Tuning a minibinder against a PTS EIIB domain

A cysteine with a pair of arginines close behind it is the signature of this binding site. The target is a PTS EIIB type-1 domain-containing protein from Gammaproteobacteria, and in this family such a cysteine carries a phosphate on its way to an incoming sugar.

The target sequence is: MSNTLNNLDTAFLQSLAAALGETQNINSIDACLTRLRISVENTNKVDQEQLKQLGAQGVVVLADCIQVIFGKESDAIKSRLQHWITNPSTTILAEKVLRAYGGKENIAELDACLTRLRVKINDLSRVDQEQLKELGAKGVVVIGTSVQSIFGPSSNTLKTQLETIIN

The starting design is a minibinder of 71 residues: NDNLPVSISLDFDPSEAEMTAYTLLDIAKEDPSTRTFKSIMKTVKKYAPKYKAFREVYKELEEEYKKYLNQ

A model of the two together, with the target as the first chain:
Amino acid sequence: MSNTLNNLDTAFLQSLAAALGETQNINSIDACLTRLRISVENTNKVDQEQLKQLGAQGVVVLADCIQVIFGKESDAIKSRLQHWITNPSTTILAEKVLRAYGGKENIAELDACLTRLRVKINDLSRVDQEQLKELGAKGVVVIGTSVQSIFGPSSNTLKTQLETIIN
Amino acid sequence: NDNLPVSISLDFDPSEAEMTAYTLLDIAKEDPSTRTFKSIMKTVKKYAPKYKAFREVYKELEEEYKKYLNQ
């Protein structure tokens, strides 16, 4: 049970949203010390068995609300789930972009300008420049260990998403 | 520094040509070196026959490179 809650990554958040009946079934998310309190459109769409497999210690279903007992991780789960719900495609993109740079340990500095992401790299051979273009970079310019990827107007949003994942 | 390696790889739709071209100009101005200017100018010249924005940026790169050489 506790092993599932050690890693609040995108896969966990996708499974959690699915167990709650998908994003469109979730009206609001709140948390207290021990649990999530989730208002849903239709409680019949909530997969209680999947919630337990994700690490919930218990599930309480009320009229249009469910309470999912995650214990001390409840506030962290609420914050991550709310963020993911509002930016699901951007969060998934940022994780793929991070892997294309060779992972967080390969990034020495991360910055952005109006049209590009500016990343200083420890080991250039771990950077997959073709994948960066597949993920939406209109160009990749390498100057020494600086990899500048032209993602366009979304570059600052992408920087923020990457910083959230790295930290 | 003229010894830093520079490589450029582009993959943009025609609607993105202007943004891409002017971004290359900005990169040259922010990290100026003979190698950076020559590499960016060679790339921009390659796309200039097809895109007006690349022709415009090439002219601006020539002006910026001249300024760099005279400092």
């Amino acid at each position: 049970m506790s092993n599932t809650l050690n890693n609040l990554d995108t896969a966990f958040l996708q499974s959690l949203a699915a167990a709650l009946g998908e994003t469109q079934n979730i009206n609001s998310i709140d948390a207290c010390l021990t649990r999530l309190r989730i208002s849903v459109e239709n409680t019949n769409k909530v997969d209680q068995e999947q919630l337990k497999q994700l690490g919930a210690q218990g599930v309480v279903v009320l009229a249009d609300c469910i309470q999912v007992i995650f214990g001390k991780e409840s506030d962290a789960i609420k914050s991550r789930l709310q963020h993911w719900i509002t930016n699901p495609s951007t969060t998934i993109l940022a994780e793929k972009v991070l892997r294309a740079y060779g992972g967080k340990e390969n990034i020495a500095e991360l910055d952005a300008c109006l049209t590009r992401l500016r990343v200083k790299i420890n080991d250039l051979s771990r950077v997959d420049q073709e994948q960066l273009k597949e993920l939406g970079a209109k160009g990749v310019v390498v100057i020494g260990t600086s990899v500048q990827s032209i993602f366009g107007p979304s570059s600052n949003t992408l920087k923020t998403q990457l910083e959230t994942i790295i930290n | 520094n003229d010894n830093l390696p520079v490589s450029i790889s582009l993959d943009f739709d025609p609607s993105e040509a202007e943004m891409t071209a002017y971004t290359l100009l900005d990169i040259a101005k922010e990290d100026p070196s003979t190698r950076t200017f020559k590499s960016i100018m060679k790339t921009v010249k390659k796309y200039a026959p097809k895109y007006k924005a690349f022709r415009e940026v090439y002219k601006e790169l020539e002006e910026e490179y001249k300024k760099y050489l005279n400092q």

Nothing here is measured in a lab: every structure is predicted, and every effect is judged from the computed interface.

In the starting model, the binder's strand pairs with the target's from Lys138 to Gly144 through backbone hydrogen bonds. The binder's first helix lies across target Thr115, Val141 and Ile150, with Glu16 reaching target Lys138 and Glu30 reaching target Arg116 and Arg118. Throughout, residues numbered above 100 are the target's and the rest are the binder's. Each trial mutates the running best and is compared with it.

Trial 1 makes Ser9Lys/Glu16Gln, and predicted affinity is lower. Ser9, on the strand, hydrogen bonds to target Lys133, while Glu16 forms a salt bridge with Lys138. The mutations put a positive charge beside one lysine and take a negative charge from the other. Either could hurt, though the variant's pose is too uncertain to tell.

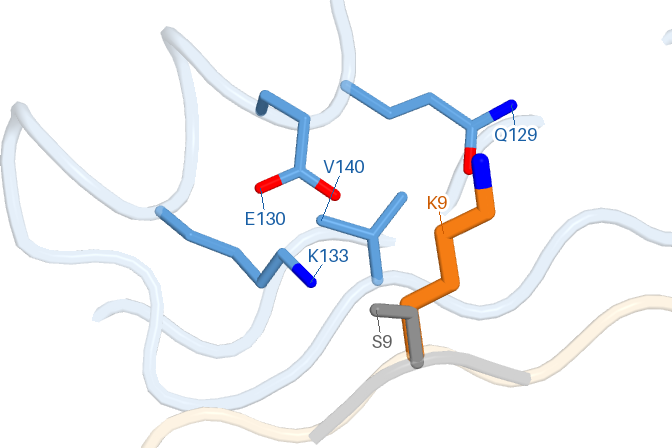
Ser9Lys laid onto the earlier pose, with the old side chain gray, the new one orange, and target Gln129, Glu130, Lys133 and Val140 blue. The close-ups each come from a single predicted structure, whose polar contacts are dashed; some don't hold up in repeat predictions, and the text doesn't count them.

Met19Ile, in trial 2, is predicted to destabilize the complex. Met19 extends from the first helix to rest against target Thr115, Ile150 and Gly152. The variant cannot be placed reliably, but a shorter, branched isoleucine probably struggles to fill the same space as a flexible methionine.

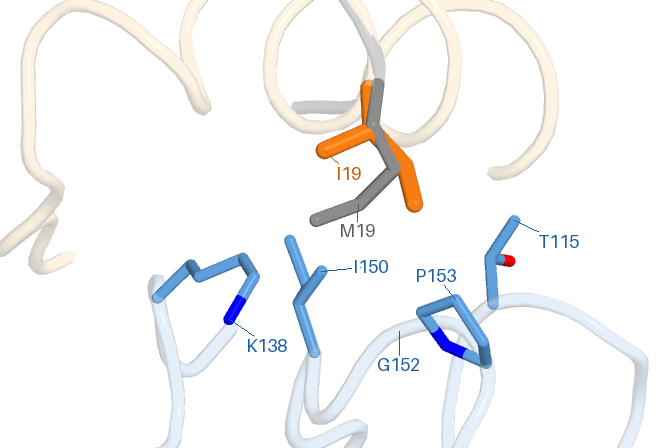
Met19Ile with target Thr115, Lys138, Ile150, Gly152 and Pro153.

Trial 3 tries Asp11Ser/Phe12Val, which lowers predicted affinity. Asp11 lies against target Lys133 and makes a backbone hydrogen bond with Lys138, which Phe12 only grazes from the following loop. Both side chains shrink, and with no dependable pose the loss cannot be assigned to either.

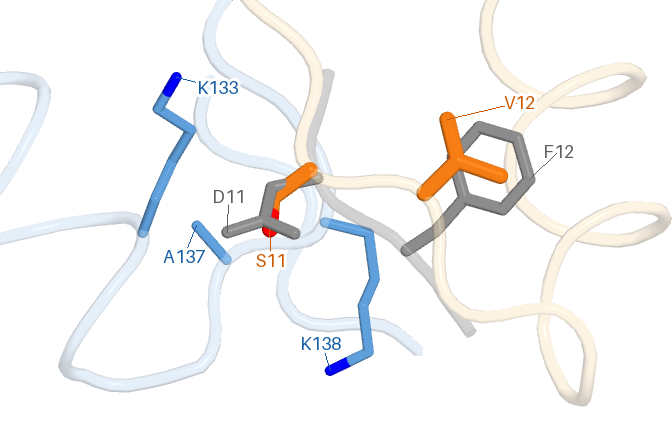
Asp11Ser/Phe12Val beside target Lys133, Ala137 and Lys138.

With Asp11His/Glu16Gly in trial 4, predicted affinity is lower. The binding mode becomes uncertain, but the chemistry suggests two costs: acidic groups vanish from beside target Lys133 and Lys138, and glycine tends to loosen a helix.

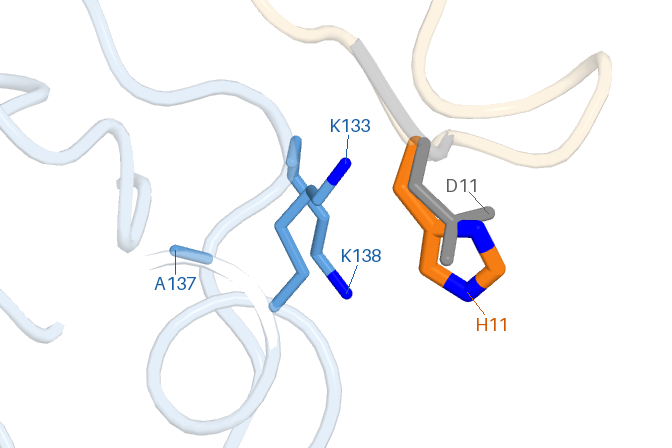
Asp11His laid onto the earlier pose, near target Lys133, Ala137 and Lys138.

Trial 5, Val6Lys/Leu24Ile, is predicted to destabilize the complex. Val6 on the strand sits against target Ile143, and Leu24 on the helix lightly brushes Val141 and Ile150. Lysine may suit that greasy surface poorly, or isoleucine may disturb the helix's packing. No clear pose emerges to separate these ideas.

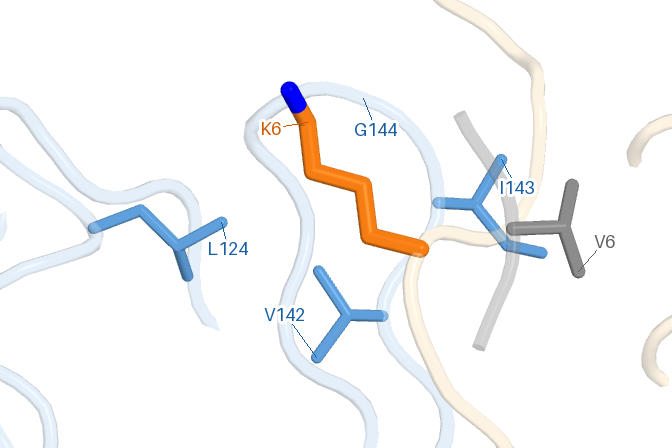
Val6Lys with target Leu124, Val142, Ile143 and Gly144.

Ser7Tyr/Phe12Ala follows in trial 6 and gives lower predicted affinity. Ser7 holds target Val142 through its backbone, which tyrosine could in principle also do. The variant's placement is unresolved, but it shares the loss of the Phe12 ring with trial 3, making that mutation a suspect.

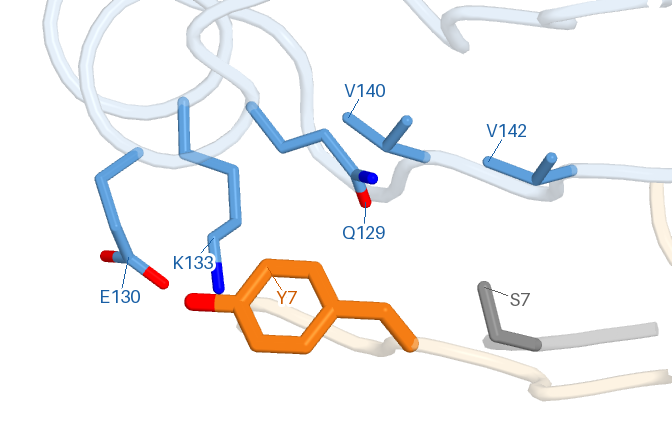
Ser7Tyr laid onto the earlier pose, with target Gln129, Glu130, Lys133, Val140 and Val142.

Trial 7 introduces Asp11Glu/Ile27Val, and predicted affinity is about the same. Glu11 keeps the backbone bond to target Lys138, but leaves Lys133 and comes near the like charge of Glu130. On the helix, the smaller Val27 retains Arg116 and loses Val141, while Leu4 picks up a contact with Ile143. These shifts may be minor or may offset each other, and neither mutation is kept.

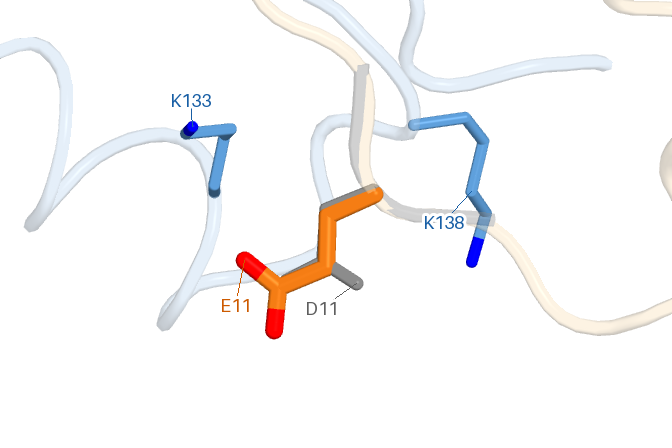
Asp11Glu next to target Lys133 and Lys138.

In trial 8, Asp11Asn/Asp31Asn leaves predicted affinity essentially unchanged. Asn11 preserves the contacts with target Lys133 and Lys138, Asn31 still leans on Ile143 from its loop, and Met19 gains a contact with Lys138. Neither negative charge seems essential in this design. The starting sequence remains the running best.

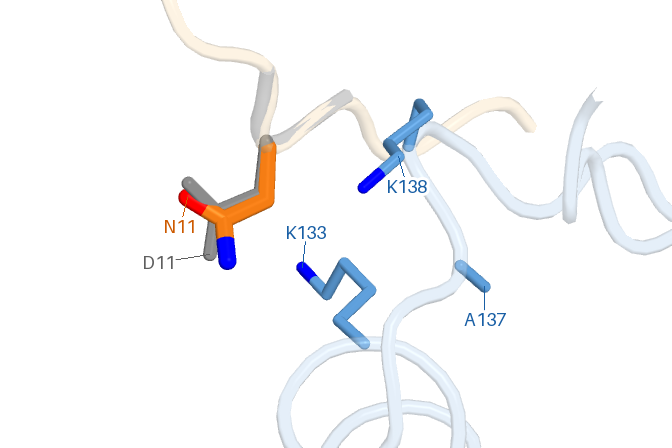
Asp11Asn with target Lys133, Ala137 and Lys138.

Val6Ile/Leu10Gln, trial 9, is predicted to destabilize the complex. Both positions are on the strand, where Val6 meets target Ile143 and Leu10 only skims Lys133, Lys138 and Gly139. The new contacts cannot be read with confidence. A larger residue may crowd position 6, or polar glutamine may upset hydrophobic packing that steadies the strand.

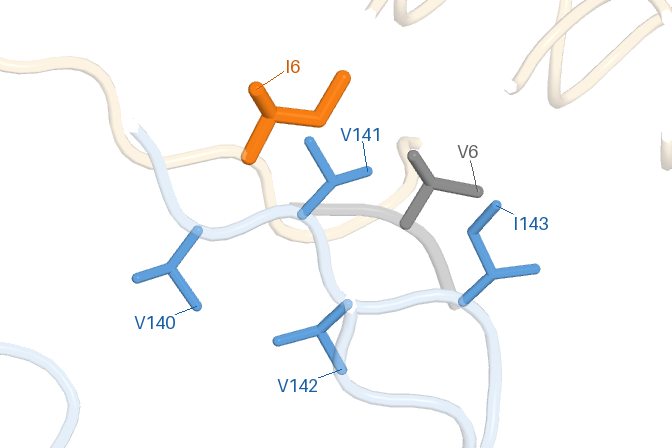
Val6Ile laid onto the earlier pose, alongside target Val140, Val141, Val142 and Ile143.

Trial 10 makes Phe12Asp alone, and predicted affinity drops. An acid near target Lys138 might look attractive, yet the variant finds no settled pose. Phe12's faint contact with that lysine does not explain the loss. Since every variant lacking the ring fares worse, it may support the binder's own fold between strand and helix.

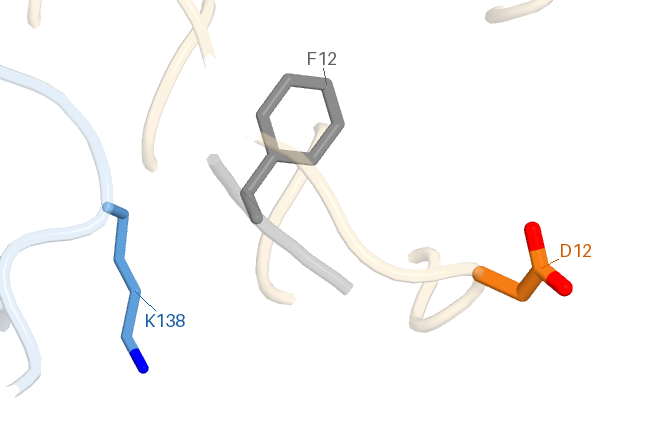
Phe12Asp laid onto the earlier pose, near target Lys138.

For Ser7Lys/Glu60Leu in trial 11, predicted affinity holds roughly steady. Lys7 makes the same backbone bond to target Val142 as serine, as expected of a contact that does not use the side chain. Position 60, on the third helix, has no lasting target contact before or after. The pair is not carried forward.

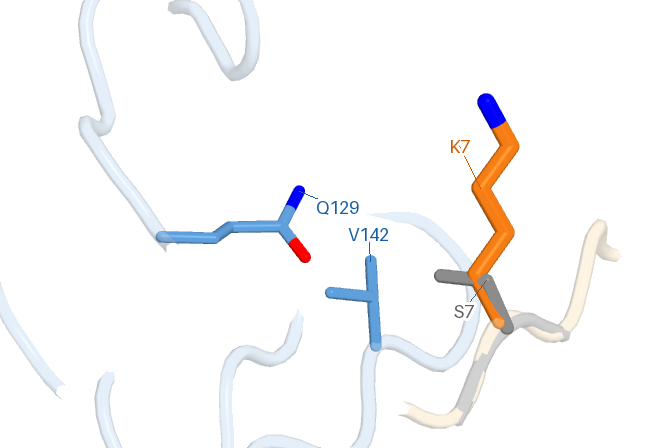
Ser7Lys with target Gln129 and Val142.

Trial 12 combines Ser9Glu/Asp11Glu, with little change in predicted affinity. Ser9's hydroxyl, a hydrogen-bond partner for target Lys133, is gone. A glutamate could pair with that lysine instead, but the pose is too doubtful to confirm it, and the running best stays as it is.

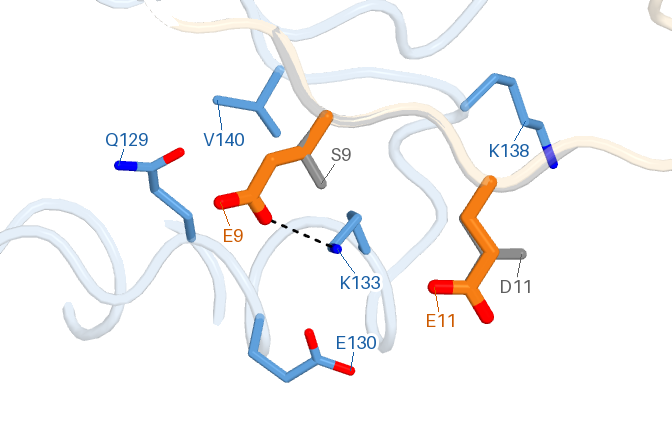
Ser9Glu/Asp11Glu among target Gln129, Glu130, Lys133, Lys138 and Val140.

Glu16Ala, on its own in trial 13, is predicted to destabilize the complex. Alanine cannot form the salt bridge to target Lys138, and the variant has no well-defined placement. Because alanine is comfortable in helices, the missing acidic side chain is the likelier cause, which also fits the glutamine and glycine variants.

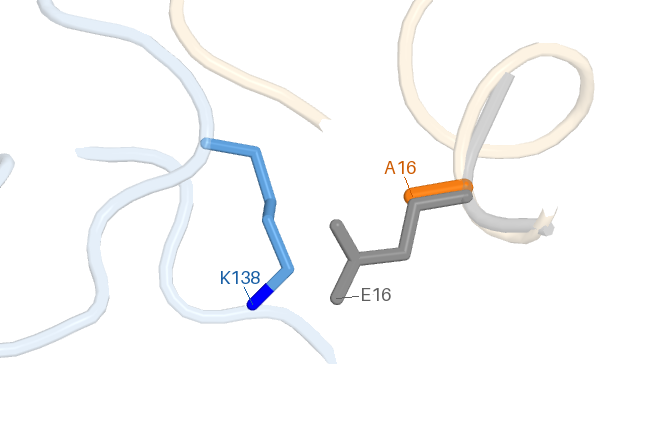
Glu16Ala beside target Lys138.

Trial 14 makes Thr20Val, and predicted affinity is higher. Thr20, on the first helix, has only glancing contact with target Lys138 and Ile150, and valine retains just the touch on Lys138, so contacts do not explain the gain. Swapping a hydroxyl for a methyl may suit a partly buried spot. This variant becomes the running best.

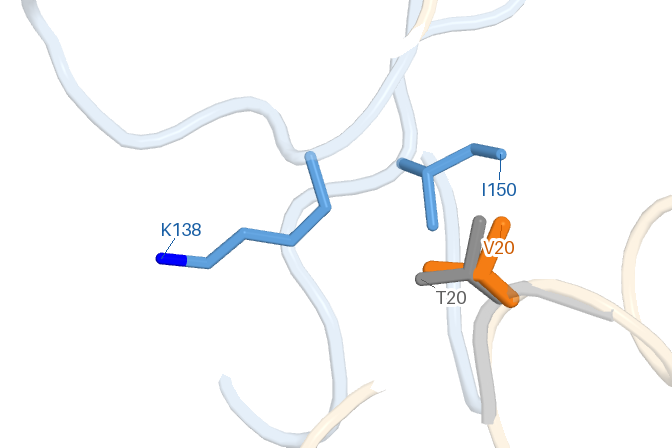
Thr20Val with target Lys138 and Ile150.

Glu30Ser/Thr43Val, in trial 15, is predicted to stabilize the complex greatly. In the running best, Glu30 forms a salt bridge with target Arg116. Serine hardly reaches that arginine, and Asp26, a helical turn earlier, takes over the bridge, perhaps with better geometry. Position 43 on the second helix has no steady target contact either way, though valine could help the fold. The trial does not separate the two mutations, and both are carried forward.

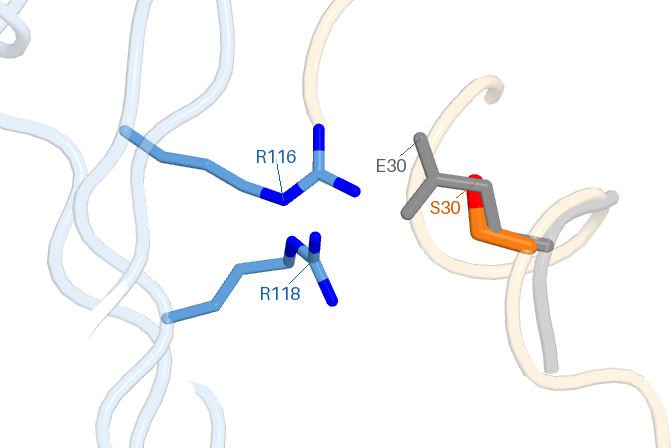
Glu30Ser near target Arg116 and Arg118.

Trial 16 tests Ser30Lys/Thr36Val and yields higher predicted affinity. Where serine only skirts target Arg116, the long Lys30 side chain lies against Cys113, the site's signature cysteine. On the second helix, Val36 turns threonine's marginal touch on Ile143 into hydrophobic packing. Either contact could account for the gain, and both mutations join the running best.

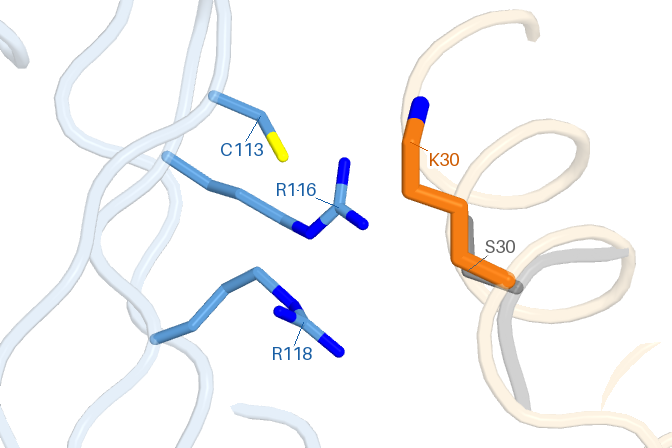
Ser30Lys with target Cys113, Arg116 and Arg118.

With Ser7Phe/Leu10Asp in trial 17, predicted affinity is far lower. The strand slips by two residues: position 7 now bonds to the backbone of target Val140 instead of Val142, and Pro5 moves from Gly144 to Val142. Val6 meets Val141, Leu4 lets go of Gly144, and Asp10 loses leucine's light contact with Lys138 and Gly139. Aspartate is a poor strand former and may drive the slip, but phenylalanine could contribute. Neither is kept.

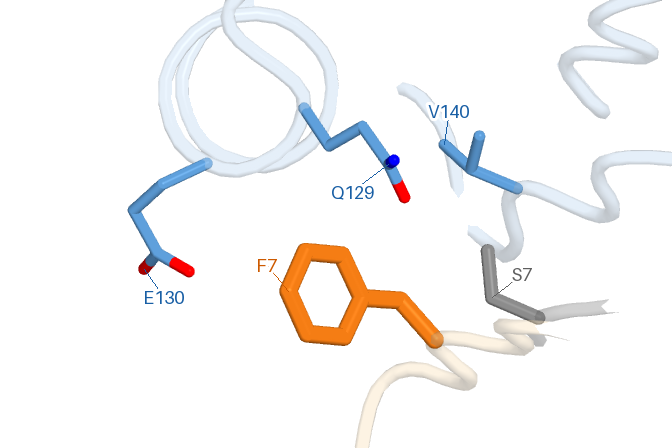
Ser7Phe with the old binder laid onto the new pose, near target Gln129, Glu130 and Val140.

The overall best is the design from trial 16, which carries Thr20Val/Glu30Lys/Thr36Val/Thr43Val. Its predicted affinity is far higher than the starting design's, and its interface is modelled with confidence.

Its sequence is: NDNLPVSISLDFDPSEAEMVAYTLLDIAKKDPSTRVFKSIMKVVKKYAPKYKAFREVYKELEEEYKKYLNQ

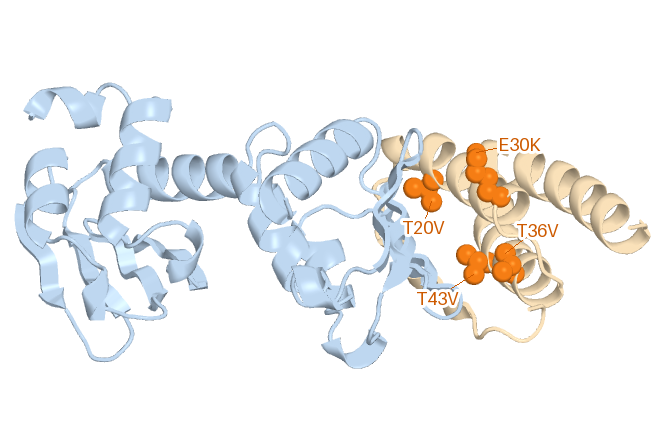
The final complex, with the target pale blue, the binder pale orange and the side chains that differ from the start as orange spheres.

Against this target, the predictions favor a strand held in register, with binder positions 5, 7, 9 and 11 bonding to the backbone of target Gly144, Val142, Val140 and Lys138. There is some freedom in those side chains: lysine at 7, glutamate at 9, and glutamate or asparagine at 11 all appear in neutral variants. The target's hydrophobic surface calls for nonpolar cover, supplied by Met19 on Ile150, Ile8 and Ile27 on Val141, and Val36 on Ile143, with valine preferred to threonine at 20.

Around that surface, the best model pairs acids with the target's bases: Glu16 with Lys138, Asp26 with Arg116, and Asp31 with Arg118. Thr23 hydrogen bonds to target Thr115, and a long side chain at 30 reaches Cys113 without needing to be acidic. The predictions argue against removing the acid at 16, swapping Met19 for isoleucine or giving up the Phe12 ring. On the weaker evidence of paired mutations, they also discourage lysine at 6 or 9 and a polar residue in place of Leu10.